# Substitutions in a minibinder against a DeoR-type helix-turn-helix protein

Our target was an HTH deoR-type domain-containing protein from Pedobacter steynii, or possibly one domain of it.

The target sequence: MENKNTGQTIGKVLRKAKFWESPQLLSINERQRLMLNKLLEGFEGKLTSSKWAKIAKCLQDTATRDIQNLVKRGLMLKEKGGGRSTSYVLNI

The 63-residue starting minibinder: MSEKLKAIRAFMKEYMKENADESRQDLSDNLMFAIQKAFPGVEIDDEDFDTINEFFKEIWYAQ

Modelled complex:
Amino acid sequence: MENKNTGQTIGKVLRKAKFWESPQLLSINERQRLMLNKLLEGFEGKLTSSKWAKIAKCLQDTATRDIQNLVKRGLMLKEKGGGRSTSYVLNI
Amino acid sequence: MSEKLKAIRAFMKEYMKENADESRQDLSDNLMFAIQKAFPGVEIDDEDFDTINEFFKEIWYAQ
């Protein structure tokens, strides 16, 4: 008997564990760690710098820099949404 | 604009004036913590965050 929820959960746990082993995580700040954890737990919808700022309780300039730093490290990917609607996803 | 947001805007103006030697990045990094410290227990909802971010840009470019 296959347990789809159990199999999917195990695969998800393994992907999270492998992500957190990445050396690119050295010296990330607490805002970035909070957000990466939330994204790995199943963030719904598109992540924008505005949404990041609200969740991490920071100004949008800070959120943009946090995200761009993670993109530069290869931990996140920029999705081209046209102009000011740029969104981001985990590189997993 | 609510009295809460008027007070926050006034605080931001004074904070950014007193710290005018800081970069925009440093001001941005520190300002929300300074606001939360100055206004303990005040709820800042999503619309408030949007408005505060607009205040930051307005004040920065007015200088």
């Amino acid at each position: 008997m296959e347990n789809k929820n159990t199999g999917q959960t195990i695969g998800k746990v393994l992907r999270k564990a492998k992500f957190w082993e990445s050396p690119q995580l050295l010296s990330i700040n607490e805002r970035q760690r909070l957000m990466l954890n939330k994204l790995l737990e199943g963030f719904e919808g598109k992540l924008t710098s505005s949404k990041w700022a609200k969740i991490a309780k920071c100004l949008q300039d800070t959120a943009t820099r946090d995200i761009q730093n993670l993109v530069k490290r290869g931990l996140m990917l920029k999705e081209k949404g046209g102009g000011r609607s740029t969104s981001y996803v985990l590189n997993i | 604009m609510s009295e809460k947001l008027k007070a926050i805007r006034a605080f931001m103006k004074e904070y950014m004036k007193e710290n005018a030697d800081e970069s925009r990045q440093d001001l941005s990094d520190n300002l929300m913590f300074a606001i939360q410290k100055a206004f303990p227990g005040v709820e800042i909802d999503d619309e408030d965050f949007d408005t505060i971010n607009e205040f930051f840009k307005e004040i920065w470019y007015a200088q």

The site centered on a target loop, K57, C58 and L59, flanked by helical residues including S50, A53, K54, Q60, D61, T62 and R65. It offered a hydrophobic leucine amid polar and charged groups, and the binder faced it with its second and third helices.

Every structure and binding effect here was predicted by a model, and none should be taken as an experimental finding. Each variant was built on the current lead, the best design up to that point, and compared with it.

## D29Q, N53I and F56I

Here D29Q, N53I and F56I sharply lowered predicted binding. In the starting binder, D29 hydrogen-bonded to target T62 and formed a salt bridge with target R65, N53 bonded to the backbone of target Q60, and F56 rested on target L59. The variant had no reliable pose. Losing a charge, a polar group and an aromatic ring could each have mattered.

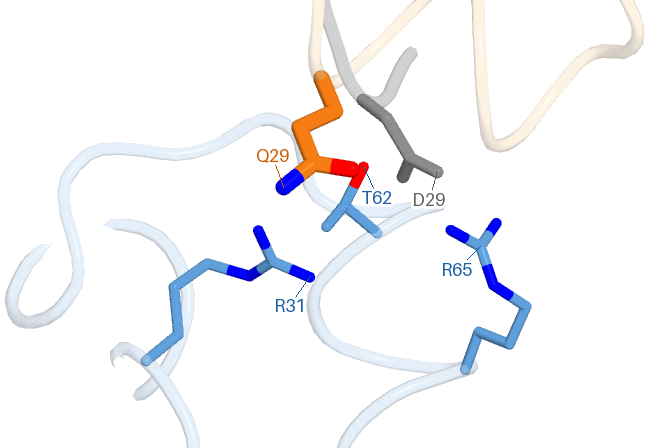
D29Q overlaid on the earlier pose near target R31, T62 and R65, with the old side chain gray, the new one orange and target residues blue. The close-ups each come from a single predicted structure, whose polar contacts are dashed; the discussion ignores those that don't recur across predictions.

## I35A, Q36I and F49Y

Variant I35A, Q36I and F49Y showed about the same computed affinity, so we kept the starting design. Binder position 35 made no steady contact either way, while I36 packed against target K57, which glutamine had only grazed. The ring at 49 shifted from target K54 and K57 to A53 and K54. Binder S28 gained a backbone hydrogen bond with target L59, but binder D50 lost its salt bridge to target K54. Gains and losses may have cancelled.

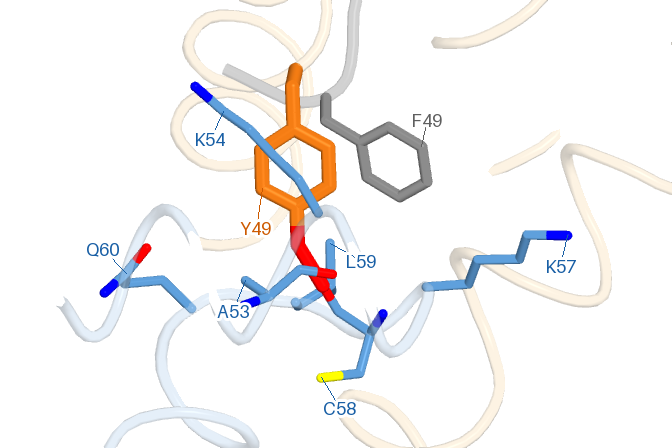
F49Y beside target A53, K54 and K57.

## I52M

For the binder in complex with the target, I52M was predicted to reduce affinity. Both side chains only brushed target L59. Elsewhere, binder R24 and Q25 gained contacts with target D61, but binder M32 came off target C58 and L59, and binder S28 lost its backbone bond to target T62. Perhaps the branched isoleucine helped hold its neighbors in place.

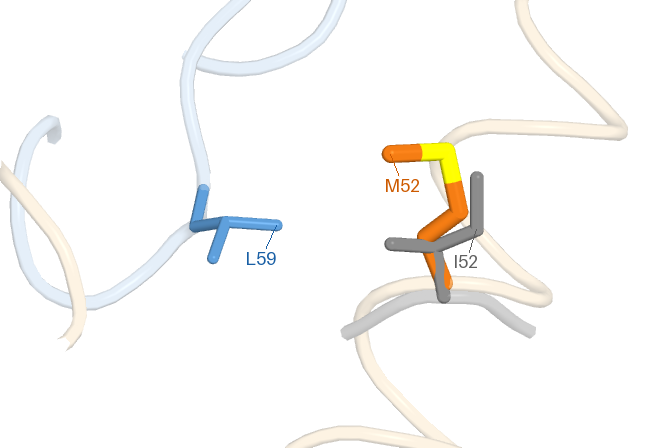
I52M beside target L59.

## L31I, N53Y and F56M

With L31I, N53Y and F56M came a large predicted regression from the current lead. Binder L31 and F56 had both packed against target L59, and N53 had bonded to the target's Q60 backbone. Reshaping the hydrophobic contact while adding a bulky ring next door may have spoiled the fit, but no dependable pose emerged to tell us.

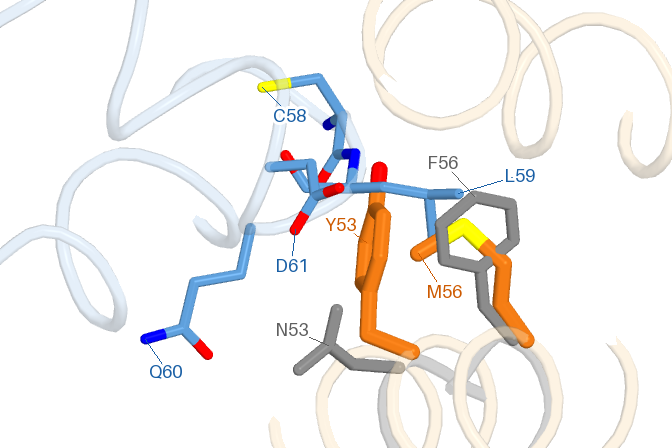
N53Y and F56M overlaid on the earlier pose near target L59, Q60 and D61.

## Q25L, L31P and D46N

Here Q25L, L31P and D46N greatly weakened modelled binding and left the pose uncertain. The original side chains had lain against target R65, L59 and K54, respectively. Proline was a natural suspect, since it lacks the backbone NH a helix needs, although it was never tested alone.

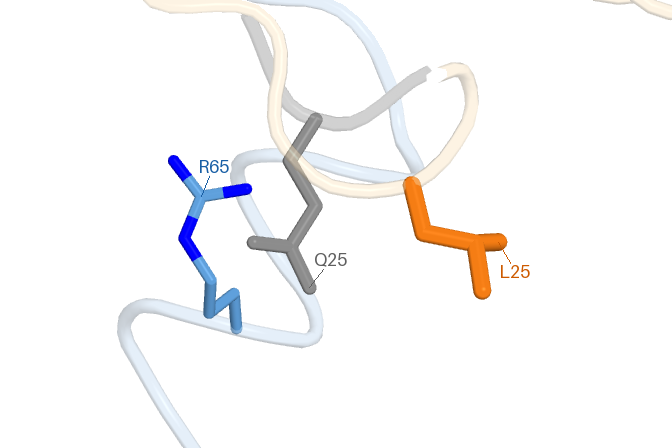
Q25L overlaid on the earlier pose near target R65.

## R24Y, S28Y and D29Y

Variant R24Y, S28Y and D29Y suffered a large loss in predicted affinity. Binder R24 had formed a salt bridge with target D61, S28 had hydrogen-bonded to target T62, and D29 had engaged target T62 and R65. Bulky, neutral tyrosines probably could not reproduce this polar network, and the model could not place the binder with confidence.

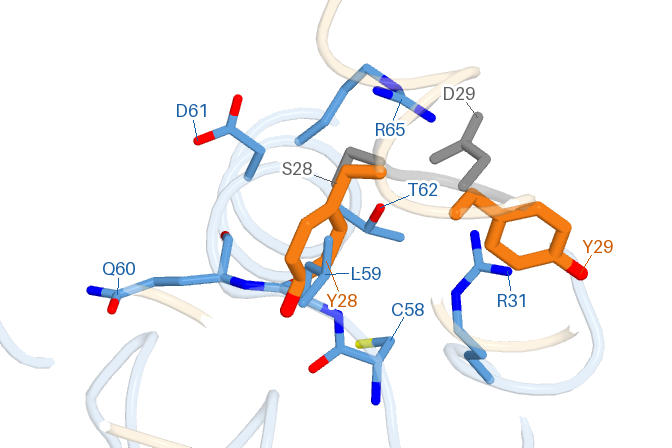
D29Y and S28Y overlaid on the earlier pose near target D61, T62 and R65.

## Q25F

In the modelled complex, Q25F was an affinity-reducing change. The binder's glutamine had packed against target R65, and with phenylalanine there was no trustworthy pose. Aromatic rings can stack on arginine, but this spot may have preferred a flexible, polar side chain.

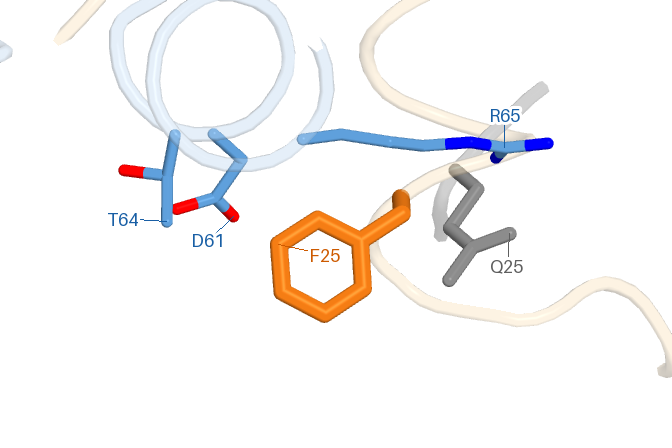
Q25F near target D61, T64 and R65.

## Q25K, D46E and D50E

Next, Q25K, D46E and D50E fell behind the current lead in predicted binding, with no settled pose. Lysine put a positive charge where the binder had touched target R65, which could have been repulsive. Binder D46 had packed against target K54 and D50 had paired with its charge, so the longer glutamates may also have disturbed that geometry.

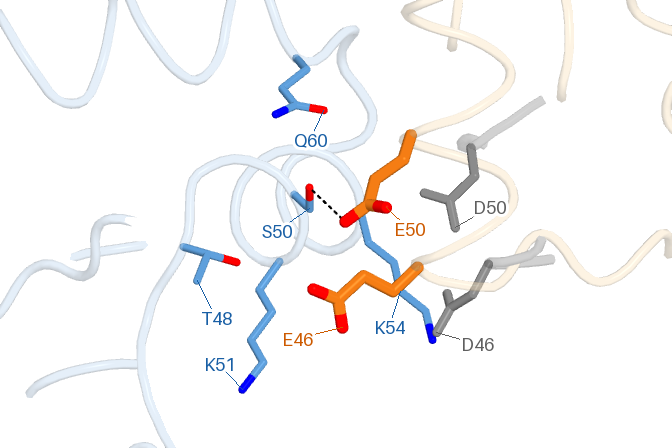
D46E and D50E near target S50, K54 and Q60.

## D29Q, M32W and D50T

Here D29Q, M32W and D50T lowered computed binding substantially. They removed the acids that had paired with target R65 and K54, and put a large ring where methionine had fitted against target C58 and L59. Lost charge pairing or crowding could have been responsible, but the pose was too uncertain to say.

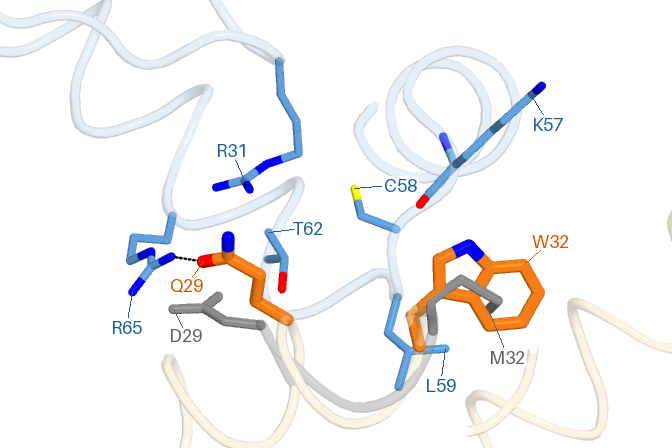
M32W and D29Q near target C58, L59, T62 and R65.

## L31M, Q36R and N53S

Variant L31M, Q36R and N53S gave a gain in predicted affinity and became the current lead. Binder M31 still packed against target L59, R36 still only grazed target K57, and S53 preserved the hydrogen bond to the target's Q60 backbone. Binder D50 gained a hydrogen bond to target Q60, while binder F49 lost contact with target K54. The smaller serine may have made room for D50, but we could not credit any one substitution.

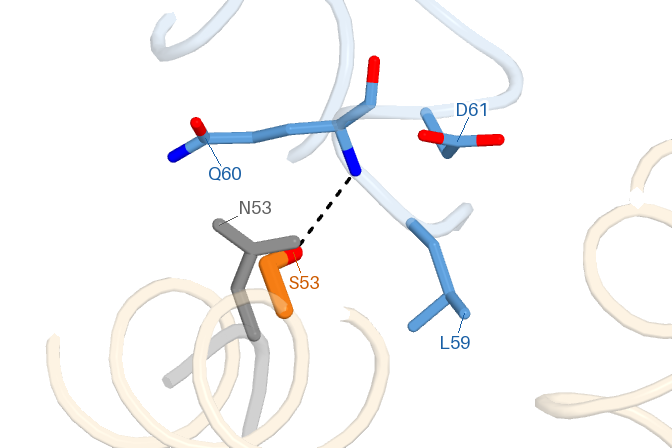
N53S beside target L59, Q60 and D61.

## F49Y

For the binder in complex with the target, F49Y alone was predicted to enhance affinity, and it was carried forward. The phenylalanine had been lying against target K57 and C58, whereas tyrosine packed against target K54 and K57. A ring with a polar tip plausibly suited lysines, whose hydrocarbon stems end in a charge. The same substitution had been part of a neutral variant earlier, so its context apparently mattered.

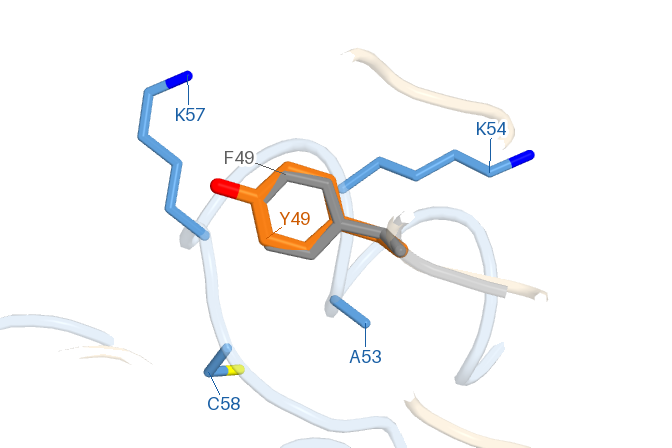
F49Y beside target K54, K57 and C58.

## Q25E, M31L and Y49F

Taken together, Q25E, M31L and Y49F were a predicted step back from the current lead. Binder positions 25 and 31 kept their contacts with target R65 and L59. However, the ring at 49 lost target K54, and binder M32 lost target C58. This agreed with a preference for tyrosine at 49, without isolating it.

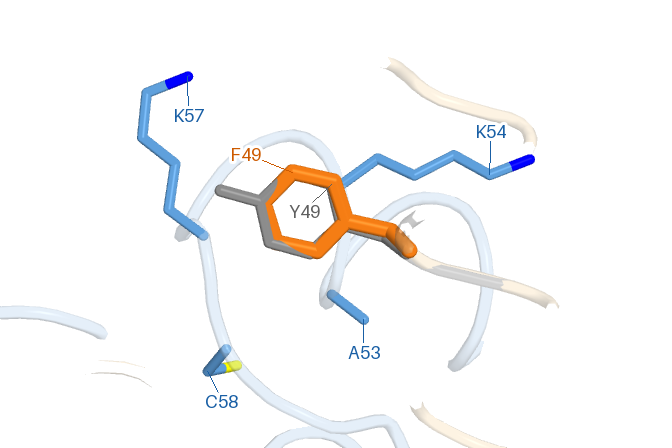
Y49F beside target K54, K57 and C58.

## S28N, I52M and S53T

Here S28N, I52M and S53T cut predicted binding steeply, and no convincing pose remained. The binder's serines had hydrogen-bonded to target T62 and Q60. Their replacements could still form such bonds but needed more room. I52M, beside target L59, had already been unfavorable alone, so the serine substitutions were not necessarily to blame.

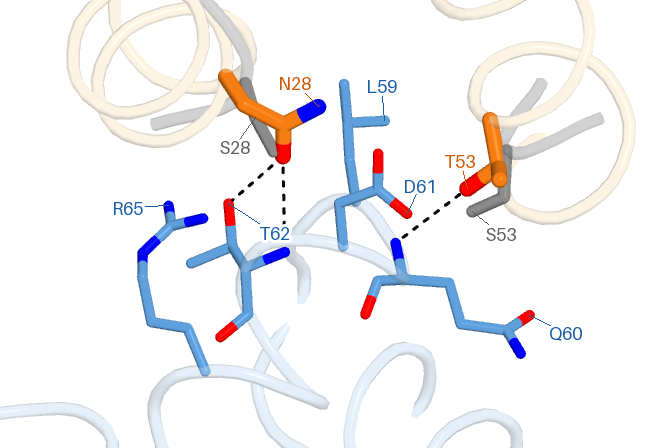
S28N and S53T near target Q60, D61 and T62.

## D29R, S53A and F56I

Variant D29R, S53A and F56I showed a large drop in computed affinity, again without a reliable pose. Arginine replaced the acid that had paired with target R65, probably turning attraction into repulsion. Alanine lacked the hydroxyl for bonding to the target's Q60 backbone, and isoleucine replaced a ring that had covered target L59 and D61.

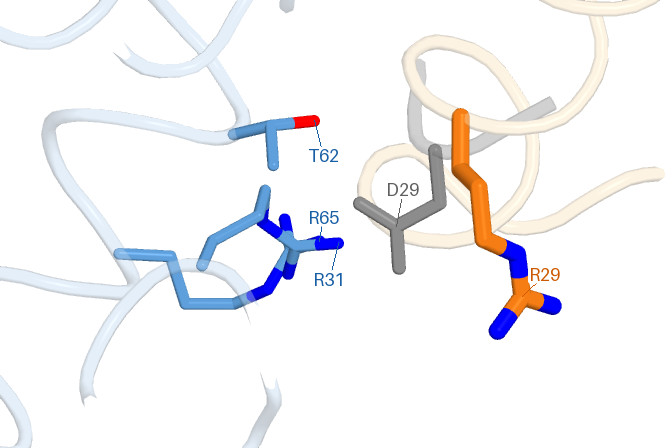
D29R overlaid on the earlier pose near target R31, T62 and R65.

## I52G

In the modelled complex, I52G was strongly affinity-reducing and left the binder's placement unresolved. The isoleucine had only skimmed target L59, so direct contact did little to explain this. Glycine tends to destabilize helices and leaves a gap in packing. Together with I52M, this suggested that I52 supported the binder's own shape.

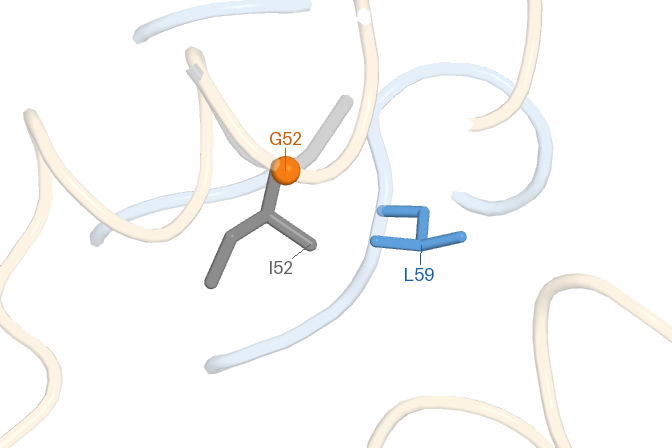
I52G overlaid on the earlier pose near target L59.

## M32A, D50Y and K57R

With M32A, D50Y and K57R, predicted binding fell far below the current lead. Alanine hardly reached target C58 and L59, where methionine had packed. Tyrosine made no steady contact, giving up the aspartate's hydrogen bonds to target S50 and Q60 and its salt bridge to target K54. The binder's own position 57 remained peripheral. New contacts elsewhere, including binder I52 against target L59, apparently did not compensate.

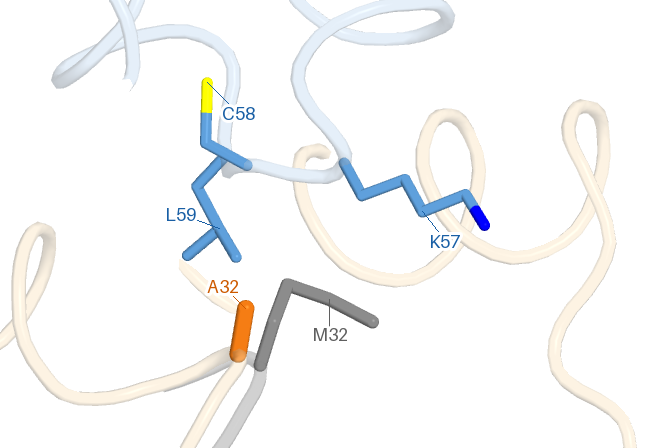
M32A beside target K57, C58 and L59.

## Q25E

Here Q25E kept predicted binding about steady and was not adopted. Glutamate still packed against target R65 and added a backbone hydrogen bond to it, but no salt bridge appeared despite the opposite charges. This suggested that the earlier loss with Q25E, M31L and Y49F came from one or both reversions.

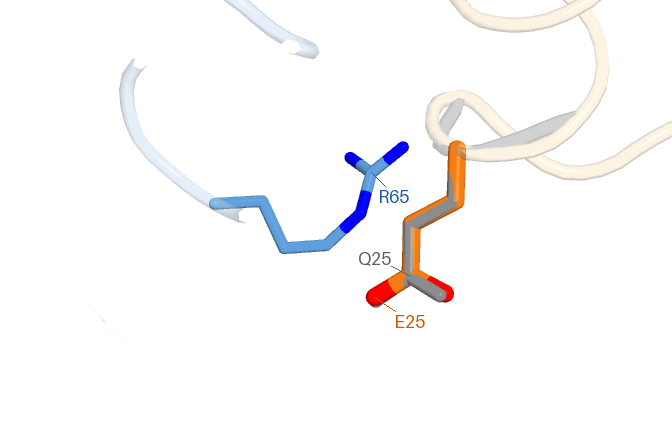
Q25E beside target R65.

## Q25F, R36V and S53A

Variant Q25F, R36V and S53A produced a large loss in modelled affinity. This time binder F25 packed against target R65 and made a backbone hydrogen bond to it, while V36 had no steady contact. Binder A53 lost the bond to the target's Q60 backbone, and binder D50 also let go of that glutamine. The loosening around target Q60 probably contributed, though Q25F had been unfavorable alone.

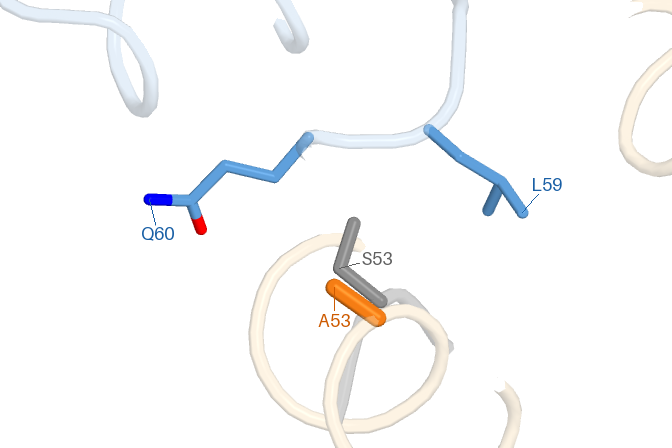
S53A beside target L59 and Q60.

## What this target wants from a binder

The best design carried L31M, Q36R, F49Y and N53S. It was predicted to bind far better than the starting design, with a confidently modelled interface.

Its sequence: MSEKLKAIRAFMKEYMKENADESRQDLSDNMMFAIRKAFPGVEIDDEDYDTISEFFKEIWYAQ

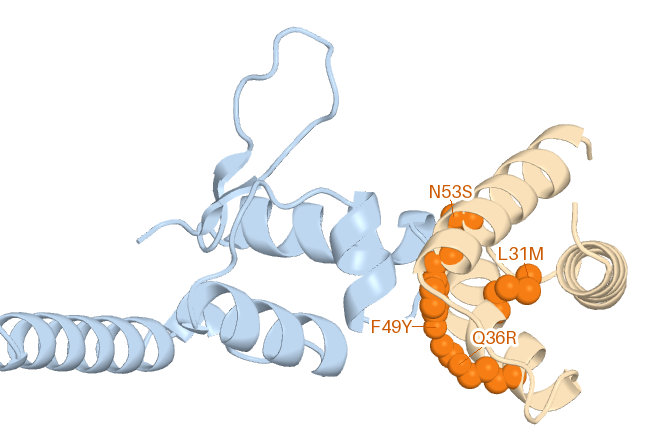
The final complex, with the target pale blue, the binder pale orange and side chains that differ from the start as orange spheres.

The predictions favored hydrophobic side chains around target L59, supplied by binder M31, M32 and F56, with I52 probably supporting them. Around that patch they favored matched charges: binder R24 against target D61, and aspartates at binder 29 and 50 against target R65 and K54. Small hydrogen-bonding side chains suited binder 28 and 53, facing target T62 and Q60. Tyrosine was preferred at binder 49, along target K54 and K57, and either glutamine or glutamate served at 25.

The clearest substitutions to avoid were methionine or glycine at binder 52 and phenylalanine at 25, each predicted to weaken binding on its own. The predictions also disfavored variants that replaced those aspartates, enlarged or removed the serine side chains, resized M32 or F56, or put proline in the second helix, although that evidence came only from combined substitutions.